# Mutating a minibinder against a Streptomyces ArsR family regulator

A phenylalanine juts from a helix at this site on the target, an ArsR family transcriptional regulator from Streptomyces. It belongs to a small hydrophobic patch bordered by a histidine and several charged residues. The binder was an 89-residue miniprotein that faced the site with its first and third helices. All structures and binding effects described here were computed, not measured.

Target sequence: MRRYFHPETADIQLPAVLFALSDATRLGIAVALSDGKERTAGELGGGIAKSTMTHHLKILREAGVLYVRSEGTRCYNSLRLADLESRYPGLLDHLLGVATRDGYGPADARHRPSDAVTGAGRSA

Starting binder: SEEEEKALKEDFEFYVRIFLRRIRKLKERFKAAGNKKGLRKLKKLRRKLLRDAAKIRRLVKKGKVKWAEVLYRFMDEMEEKFEKIVALQ

In silico complex, binder last:
């Protein structure tokens, strides 16, 4: 059985977290996971080759941003929210808030920035 | 693309740094447990990591391979070998 590496919370390094989140695709993955729900690589994958998605998830996991839970043949990805809050209070929440407003993440999970600006999506 | 290759190069160097840290942490555990076989295999793995990384950097610099062609196989090979050593705990 393959064992997934996760750094201990005390061993998480800020430059590693920042490097992992510096890529637009990985930032979008983190935004997609910011609701605290687990997702498979397929649920995150929208138009990205599976090998590329697996690579991005590996970088996030090894930096300490992402946790992988194995169950049978499936892997479920989630953010290490409590661990990162303990290590760097306020950091991840603020970064993901800004990233969401800048339009990162899956298109159908949030309003597109241009749609929000034009008011076309403001029917309520 | 050229930007994609540059990004994969950075991911490669990140992976090497993280993997060396993982080797160091496991080395500490093997030392504490007196696991001489594990220490010997871990030393060989570290040497292989550094040798293979240097070879890949050279081949990419010479234009003989692209990062997209080698990175995933390199990472998979290193993970597989590391897992076998972890099983010696």
């Amino acid at each position: 059985m393959r064992r997934y590496f996760h750094p201990e919370t005390a061993d998480i390094q800020l430059p590693a977290v920042l490097f992992a989140l510096s890529d637009a695709t990985r930032l979008g993955i983190a935004v997609a996971l910011s609701d605290g729900k687990e997702r498979t690589a397929g649920e995150l994958g929208g138009g990205i080759a599976k090998s590329t998605m697996t690579h991005h998830l590996k970088i996030l996991r090894e930096a300490g941003v992402l946790y992988v839970r194995s169950e049978g043949t499936r892997c479920y990805n989630s953010l290490r929210l409590a661990d990162l809050e303990s290590r760097y209070p306020g950091l991840l929440d603020h970064l993901l808030g800004v990233a969401t407003r800048d339009g990162y993440g899956p298109a159908d999970a949030r309003h597109r920035p241009s749609d929000a600006v034009t008011g076309a999506g403001r029917s309520a | 693309s050229e930007e994609e290759e540059k990004a994969l190069k950075e991911d490669f160097e990140f992976y090497v740094r993280i993997f060396l840290r993982r080797i160091r942490k496991l080395k500490e555990r093997f030392k504490a447990a007196g696991n001489k076989k594990g220490l010997r295999k871990l030393k060989k793995l570290r040497r292989k990591l550094l040798r293979d990384a240097a070879k890949i950097r050279r081949l990419v610099k010479k234009g003989k391979v692209k990062w997209a062609e080698v990175l995933y196989r390199f990472m998979d090979e290193m993970e597989e070998k590391f897992e076998k050593i972890v099983a010696l705990q």

Each round mutated the template, meaning the best design up to that point.

## Helix 1 and the target's Asp11 and Phe19

Round 1 made Arg21→Leu on binder helix 1, where the arginine formed a salt bridge with target Asp11 and rested against Gln13. Predicted affinity fell sharply. Leu21 found no lasting contact, although binder Tyr72 gained a hydrogen bond to the backbone of target Ser51. A short hydrocarbon side chain probably had little to offer this polar edge of the site.

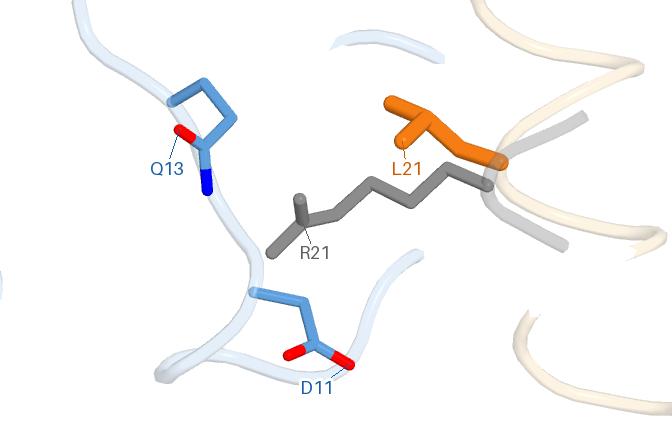
Arg21→Leu beside target Asp11 and Gln13, with the old side chain in gray, the new one in orange and target residues in blue. Throughout, dashed lines are the polar contacts of just the one model drawn; the text follows the consensus of the predictions, so the two can differ.

Round 2 tried Phe14→His, also on helix 1. The phenylalanine lay on the hydrophobic patch formed by target Ala16, Phe19, Ile59 and Ala63. The variant was a far poorer predicted binder and could not be placed reliably on the target. Histidine is also a flat ring, but it is smaller and more polar, and burying its nitrogens here was likely costly.

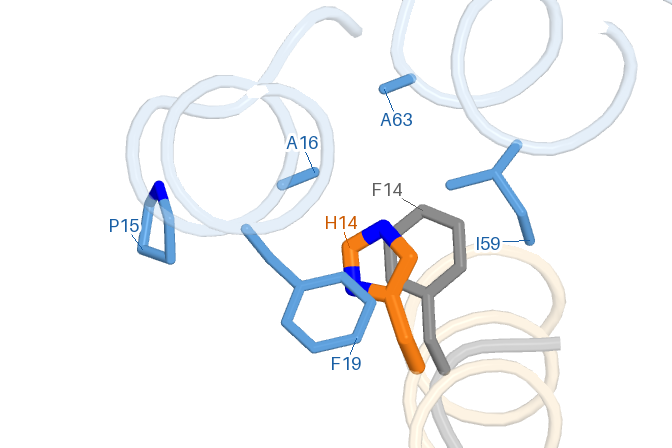
Phe14→His among target Ala16, Phe19, Ile59 and Ala63.

Round 3 combined Phe14→Val on that patch with Met75→Gln on helix 3, where the methionine leaned on target His55 and Lys58. The modelled interaction got much weaker, with no well-defined complex. Valine has less reach than phenylalanine and glutamine is more polar than methionine, so either could have spoiled the packing.

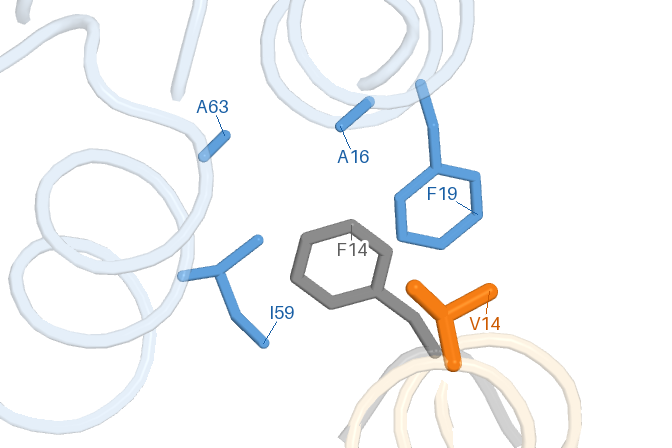
Phe14→Val, overlaid on the template's pose, with target Ala16, Phe19, Ile59 and Ala63.

Round 4 brought Glu10→Ala and Phe19→Lys to helix 1. Glu10 touched the target's Phe19, while the binder's own Phe19 had no consistent partner on the target. The pair was predicted to strengthen binding greatly, and this variant became the template.

Ala10 still touched target Phe19, and Lys19 formed a salt bridge with target Glu62, which binder Arg22 stopped bridging. Elsewhere, binder Asp11 reached target Phe19, binder Arg29 paired with target Glu8, and binder Leu71 met target His55. Removing a charge beside an aromatic ring may have helped, as may placing a lysine near an acid, but neither mutation was tested alone.

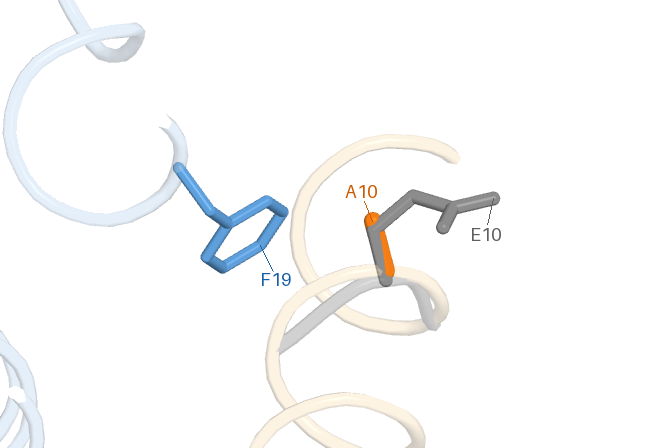
Glu10→Ala next to target Phe19.

## Both helices around target His55 and Ile59

In round 5, Leu71→Tyr and Tyr72→Glu changed neighbors on helix 3. Both original residues lay against target His55, and Tyr72 also touched target Ser51. Predicted affinity fell. Tyr71 kept the histidine contact, but Glu72 only grazed Ser51. A ring at position 72 may have covered this surface in a way that a ring at 71 could not replace.

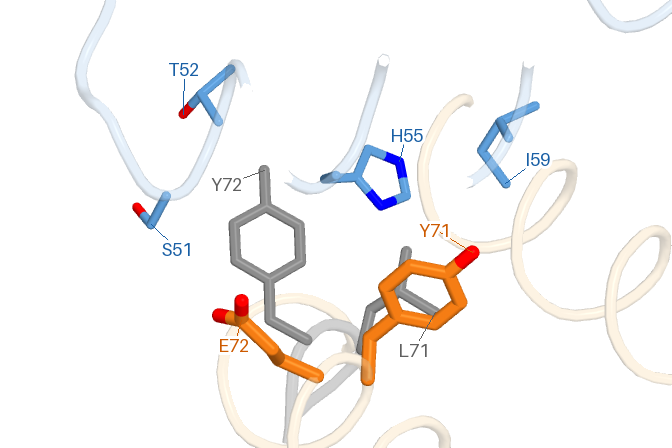
Leu71→Tyr and Tyr72→Glu with target Ser51, Thr52, His55 and Ile59.

Round 6 paired Tyr72→His, at the same Ser51 and His55 contact, with Glu79→Leu, which replaced a helix 3 acid lying near the similarly charged target Glu62. The result was expected to be a much weaker binder, and its placement was uncertain. Any relief of repulsion was apparently outweighed, perhaps by the smaller ring or by putting leucine in charged surroundings.

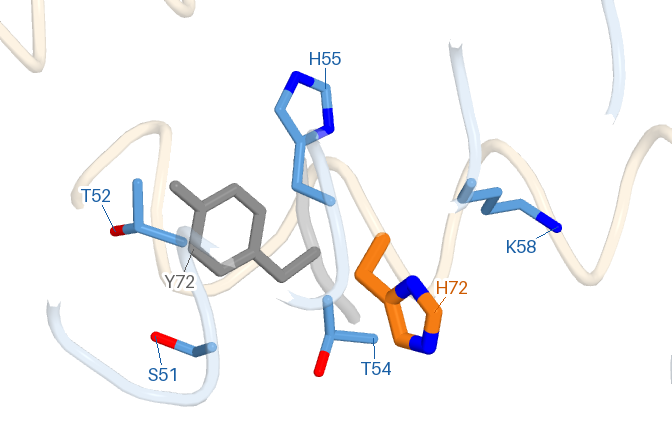
Tyr72→His near target Ser51, Thr52, His55 and Lys58.

Round 7 made Asp11→Asn on binder helix 1. The aspartate formed a salt bridge with target Arg26, hydrogen-bonded to His55, and sat against the target's Phe19, His55 and Ile59. This mutation was predicted to weaken binding severely, and no dependable bound arrangement emerged. Since asparagine is nearly the same size but neutral, the charge pairing with Arg26 was the likely loss.

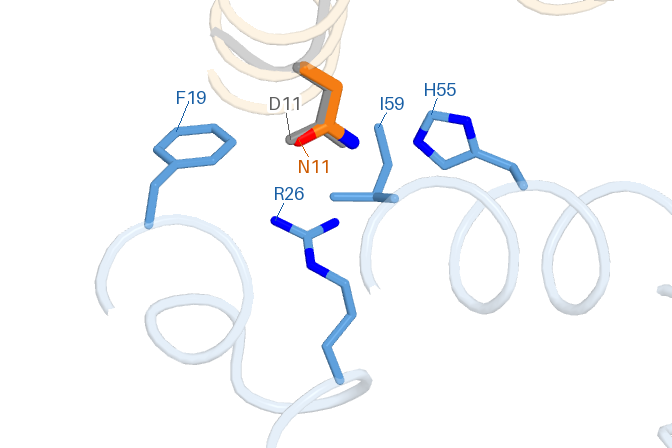
Asp11→Asn, overlaid on the template's pose, with target Phe19, Arg26, His55 and Ile59.

Phe14→Arg and Leu71→Ile came together in round 8, altering the binder's contacts with the hydrophobic patch and target His55, respectively. Predicted affinity dropped steeply, and the binder had no clear position on the target. A charge on the nonpolar patch seemed the bigger disturbance, though this round could not separate it from the isoleucine.

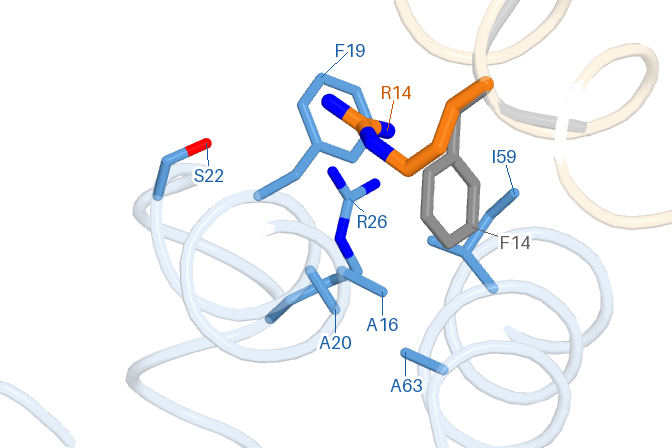
Phe14→Arg, overlaid on the template's pose, with target Ala16, Phe19, Arg26, Ile59 and Ala63.

Round 9 introduced Arg21→Tyr and Met75→Tyr. In this template Arg21 rested on target Gln13, and Met75 on target His55 and Lys58. The variant was a much poorer predicted binder, with no trustworthy geometry from which to read contacts. Both mutations exchanged a flexible chain for a bulky ring, which may not have fitted at one or both positions.

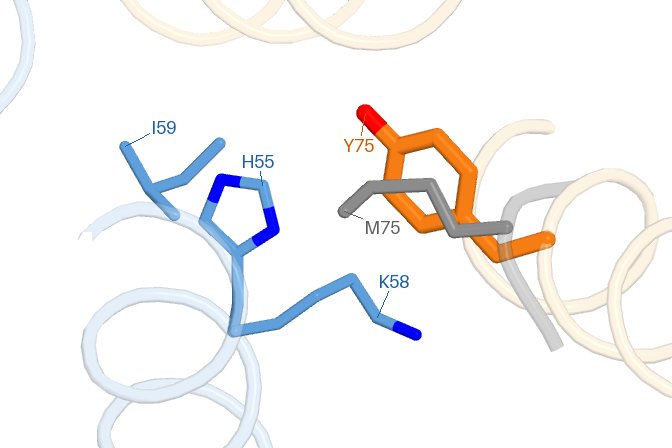
Met75→Tyr beside target His55, Lys58 and Ile59.

Round 10 applied Asp11→Pro and Phe14→Ile, replacing the binder's partner for target Arg26 and His55 along with its ring on the patch. The modelled interaction became far weaker, and no settled complex was found. Proline carries no charge and disrupts helical hydrogen bonding, while isoleucine is hydrophobic but lacks a broad flat face, so both were plausible causes.

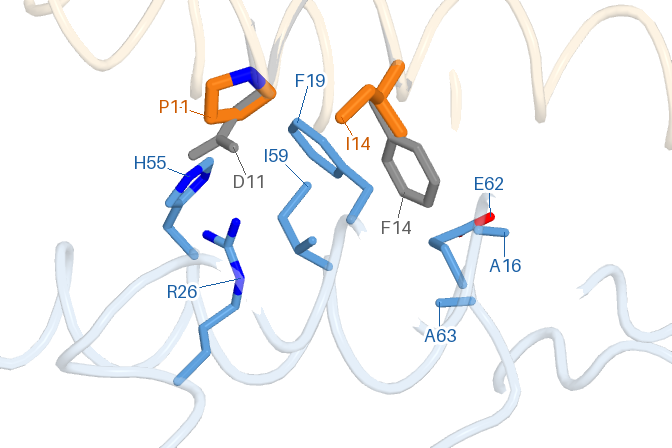
Asp11→Pro and Phe14→Ile, overlaid on the template's pose, with target Ala16, Phe19, Arg26, His55 and Ile59.

Round 11 repeated Phe14→His on the template carrying Ala10 and Lys19, where the phenylalanine still covered the same patch. Predicted affinity again fell a long way, and the binding mode was unresolved. The gains from round 4 evidently could not make up for a polar ring here.

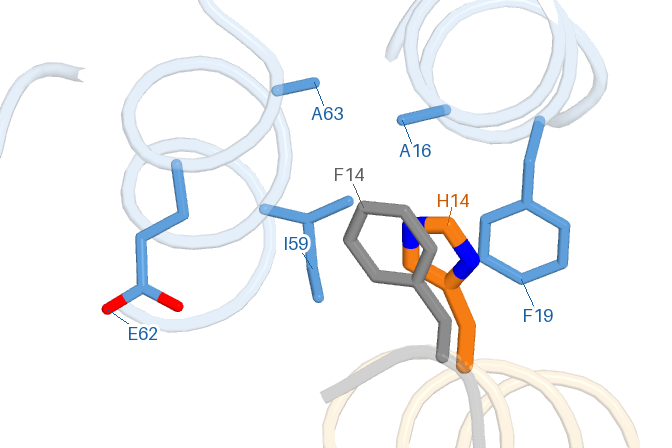
Phe14→His with target Ala16, Phe19, Ile59, Glu62 and Ala63.

## The target's N-terminal loop and the helices beside it

Round 12 made Arg22→His on helix 1, where the arginine now touched only target Phe5. Predicted affinity rose, and His22 was carried forward in the template.

The histidine nestled against target Phe5, Pro7 and Glu62, hydrogen-bonding to both the backbone and the side chain of Glu62. Binder Lys19 added packing against Glu62, Met75 reached target Ile59, and Glu79 paired with target Arg2. Binder Asp11 lost touch with target Phe19, as did Arg29 with target Glu8. A compact ring able to both pack and hydrogen-bond probably suited this partly polar niche, in contrast to the nonpolar one at position 14.

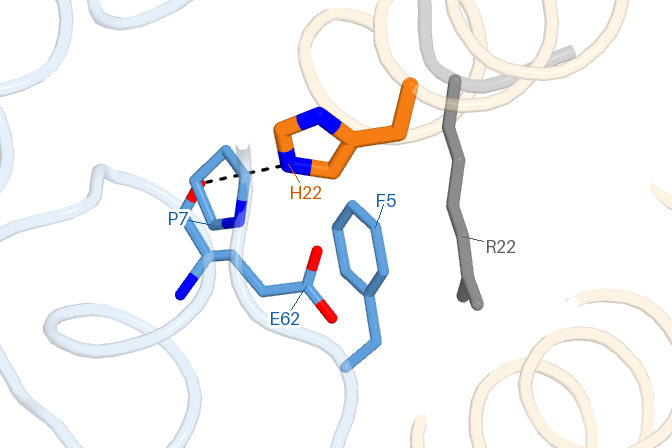
Arg22→His with target Phe5, Pro7 and Glu62.

Round 13 combined Asp11→Val with Glu83→Arg. Binder Asp11 still engaged target Arg26 and His55. Glu83, on helix 3, formed salt bridges with target Arg2 and Arg61, lay against Tyr4 and hydrogen-bonded to the backbone of Phe5. The variant was expected to be a far weaker binder, and it lacked a convincing fit to the target. Both mutations removed an acid facing arginine, so this round alone could not assign blame.

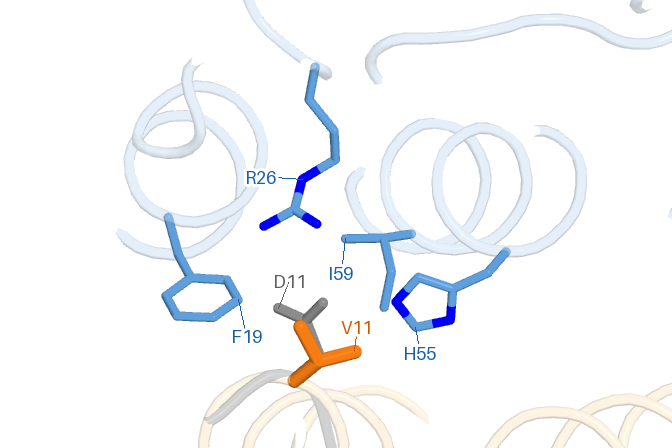
Asp11→Val, overlaid on the template's pose, with target Phe19, Arg26, His55 and Ile59.

Round 14 changed the same aspartate with Asp11→Ser and added Met75→Asp, where the methionine spanned target His55, Lys58 and Ile59. Together they were predicted to weaken binding greatly. Both new residues hydrogen-bonded to target His55. Ser11 also touched His55 and Ile59, while Asp75 met Lys58 through packing and a backbone hydrogen bond.

However, the salt bridge to target Arg26 was gone, binder Tyr72 came away from target Thr52 and His55, and binder Glu79 again sat near target Glu62. The new polar contacts apparently did not repay the lost charge pair and nonpolar cover.

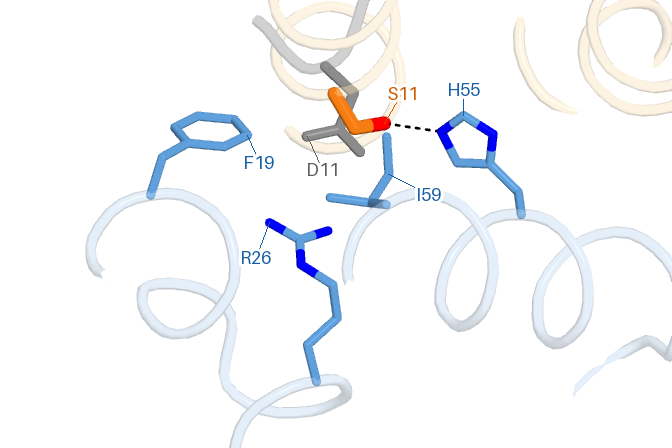
Asp11→Ser with target Phe19, Arg26, His55 and Ile59.

Round 15 tested Glu83→Arg alone, reversing the charge that engaged target Arg2, Arg61 and the nearby loop. Predicted affinity was essentially unchanged, and the template kept Glu83. Arg83 merely brushed target Arg3, so the contacts did not explain why the loss cost so little. The result did point to Asp11→Val as the main problem in round 13.

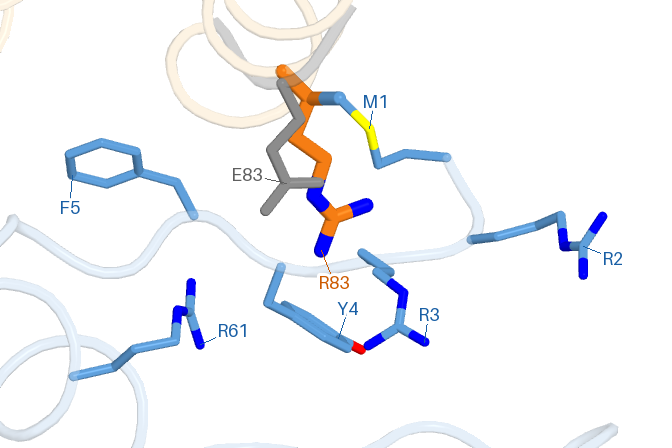
Glu83→Arg near target Arg2, Arg3, Tyr4, Phe5 and Arg61.

## The hydrophobic patch and its charged rim

Round 16 made Phe14→Arg by itself, removing the ring from target Ala16, Phe19, Ile59 and Ala63. The modelled interaction got much weaker, leaving no credible docked structure. This mutation was therefore damaging without the Leu71→Ile of round 8, probably because the patch offered nothing to offset a buried charge.

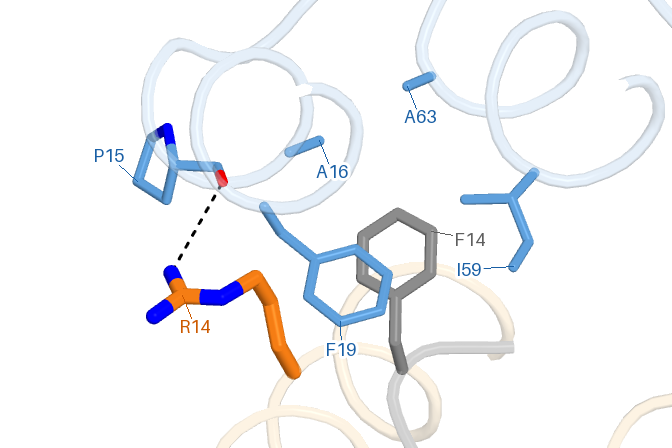
Phe14→Arg among target Ala16, Phe19, Ile59 and Ala63.

Round 17 joined Tyr15→Glu on helix 1 with Glu79→Arg. Tyr15 lay against target Glu62, and Glu79 by now formed salt bridges with target Arg2, Lys58 and Arg61. This was a far poorer predicted binder, whose new contacts could not be established. Each mutation would have brought like charges together, so repulsion at either position was a reasonable explanation.

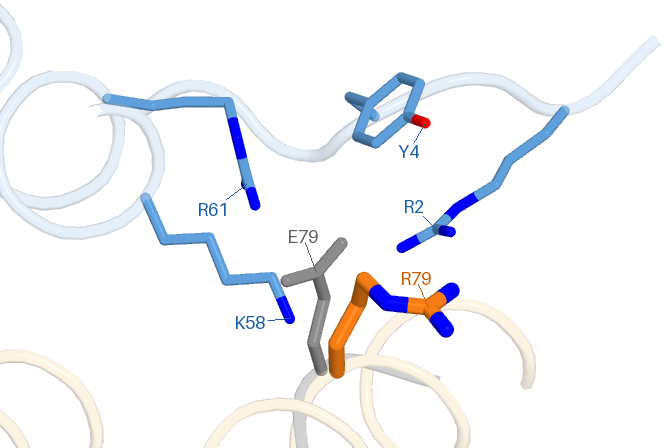
Glu79→Arg, overlaid on the template's pose, with target Arg2, Tyr4, Lys58 and Arg61.

## The whole interface

The best design was the round 12 template, carrying Glu10→Ala, Phe19→Lys and Arg22→His. It was expected to be a much stronger binder than the start.

Final binder: SEEEEKALKADFEFYVRIKLRHIRKLKERFKAAGNKKGLRKLKKLRRKLLRDAAKIRRLVKKGKVKWAEVLYRFMDEMEEKFEKIVALQ

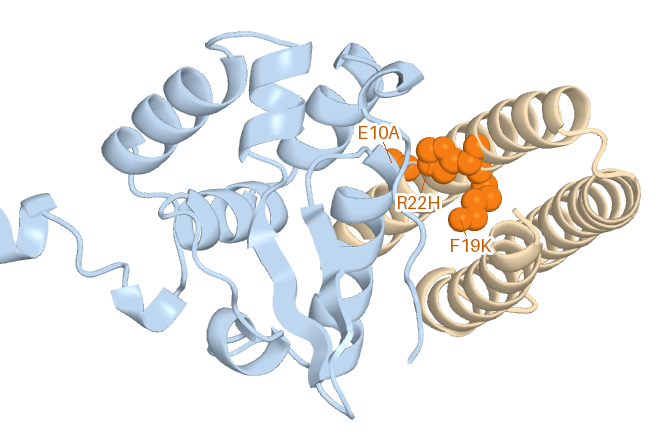
The final complex, with the target in pale blue, the binder in pale orange and side chains that differ from the start as orange spheres.

The predictions favored a binder anchored through helix 1, with phenylalanine at position 14 on the hydrophobic patch and a negatively charged aspartate at 11 facing target Arg26 and His55. They also preferred a long, polar arginine at 21 beside target Asp11 and Gln13, and histidine at 22 between target Phe5, Pro7 and Glu62. A small alanine at 10 and a lysine at 19 were favored as a pair.

On helix 3, support for Tyr72 and Met75 over target His55, and for Glu79 among the target's basic residues, came only from double mutations and was less certain. Position 83 tolerated a charge reversal despite its salt bridges. By these predictions, the changes to avoid were polar or charged residues at 14, loss of the charge at 11, a short hydrophobic residue at 21 and, more tentatively, like charges facing each other along the rim.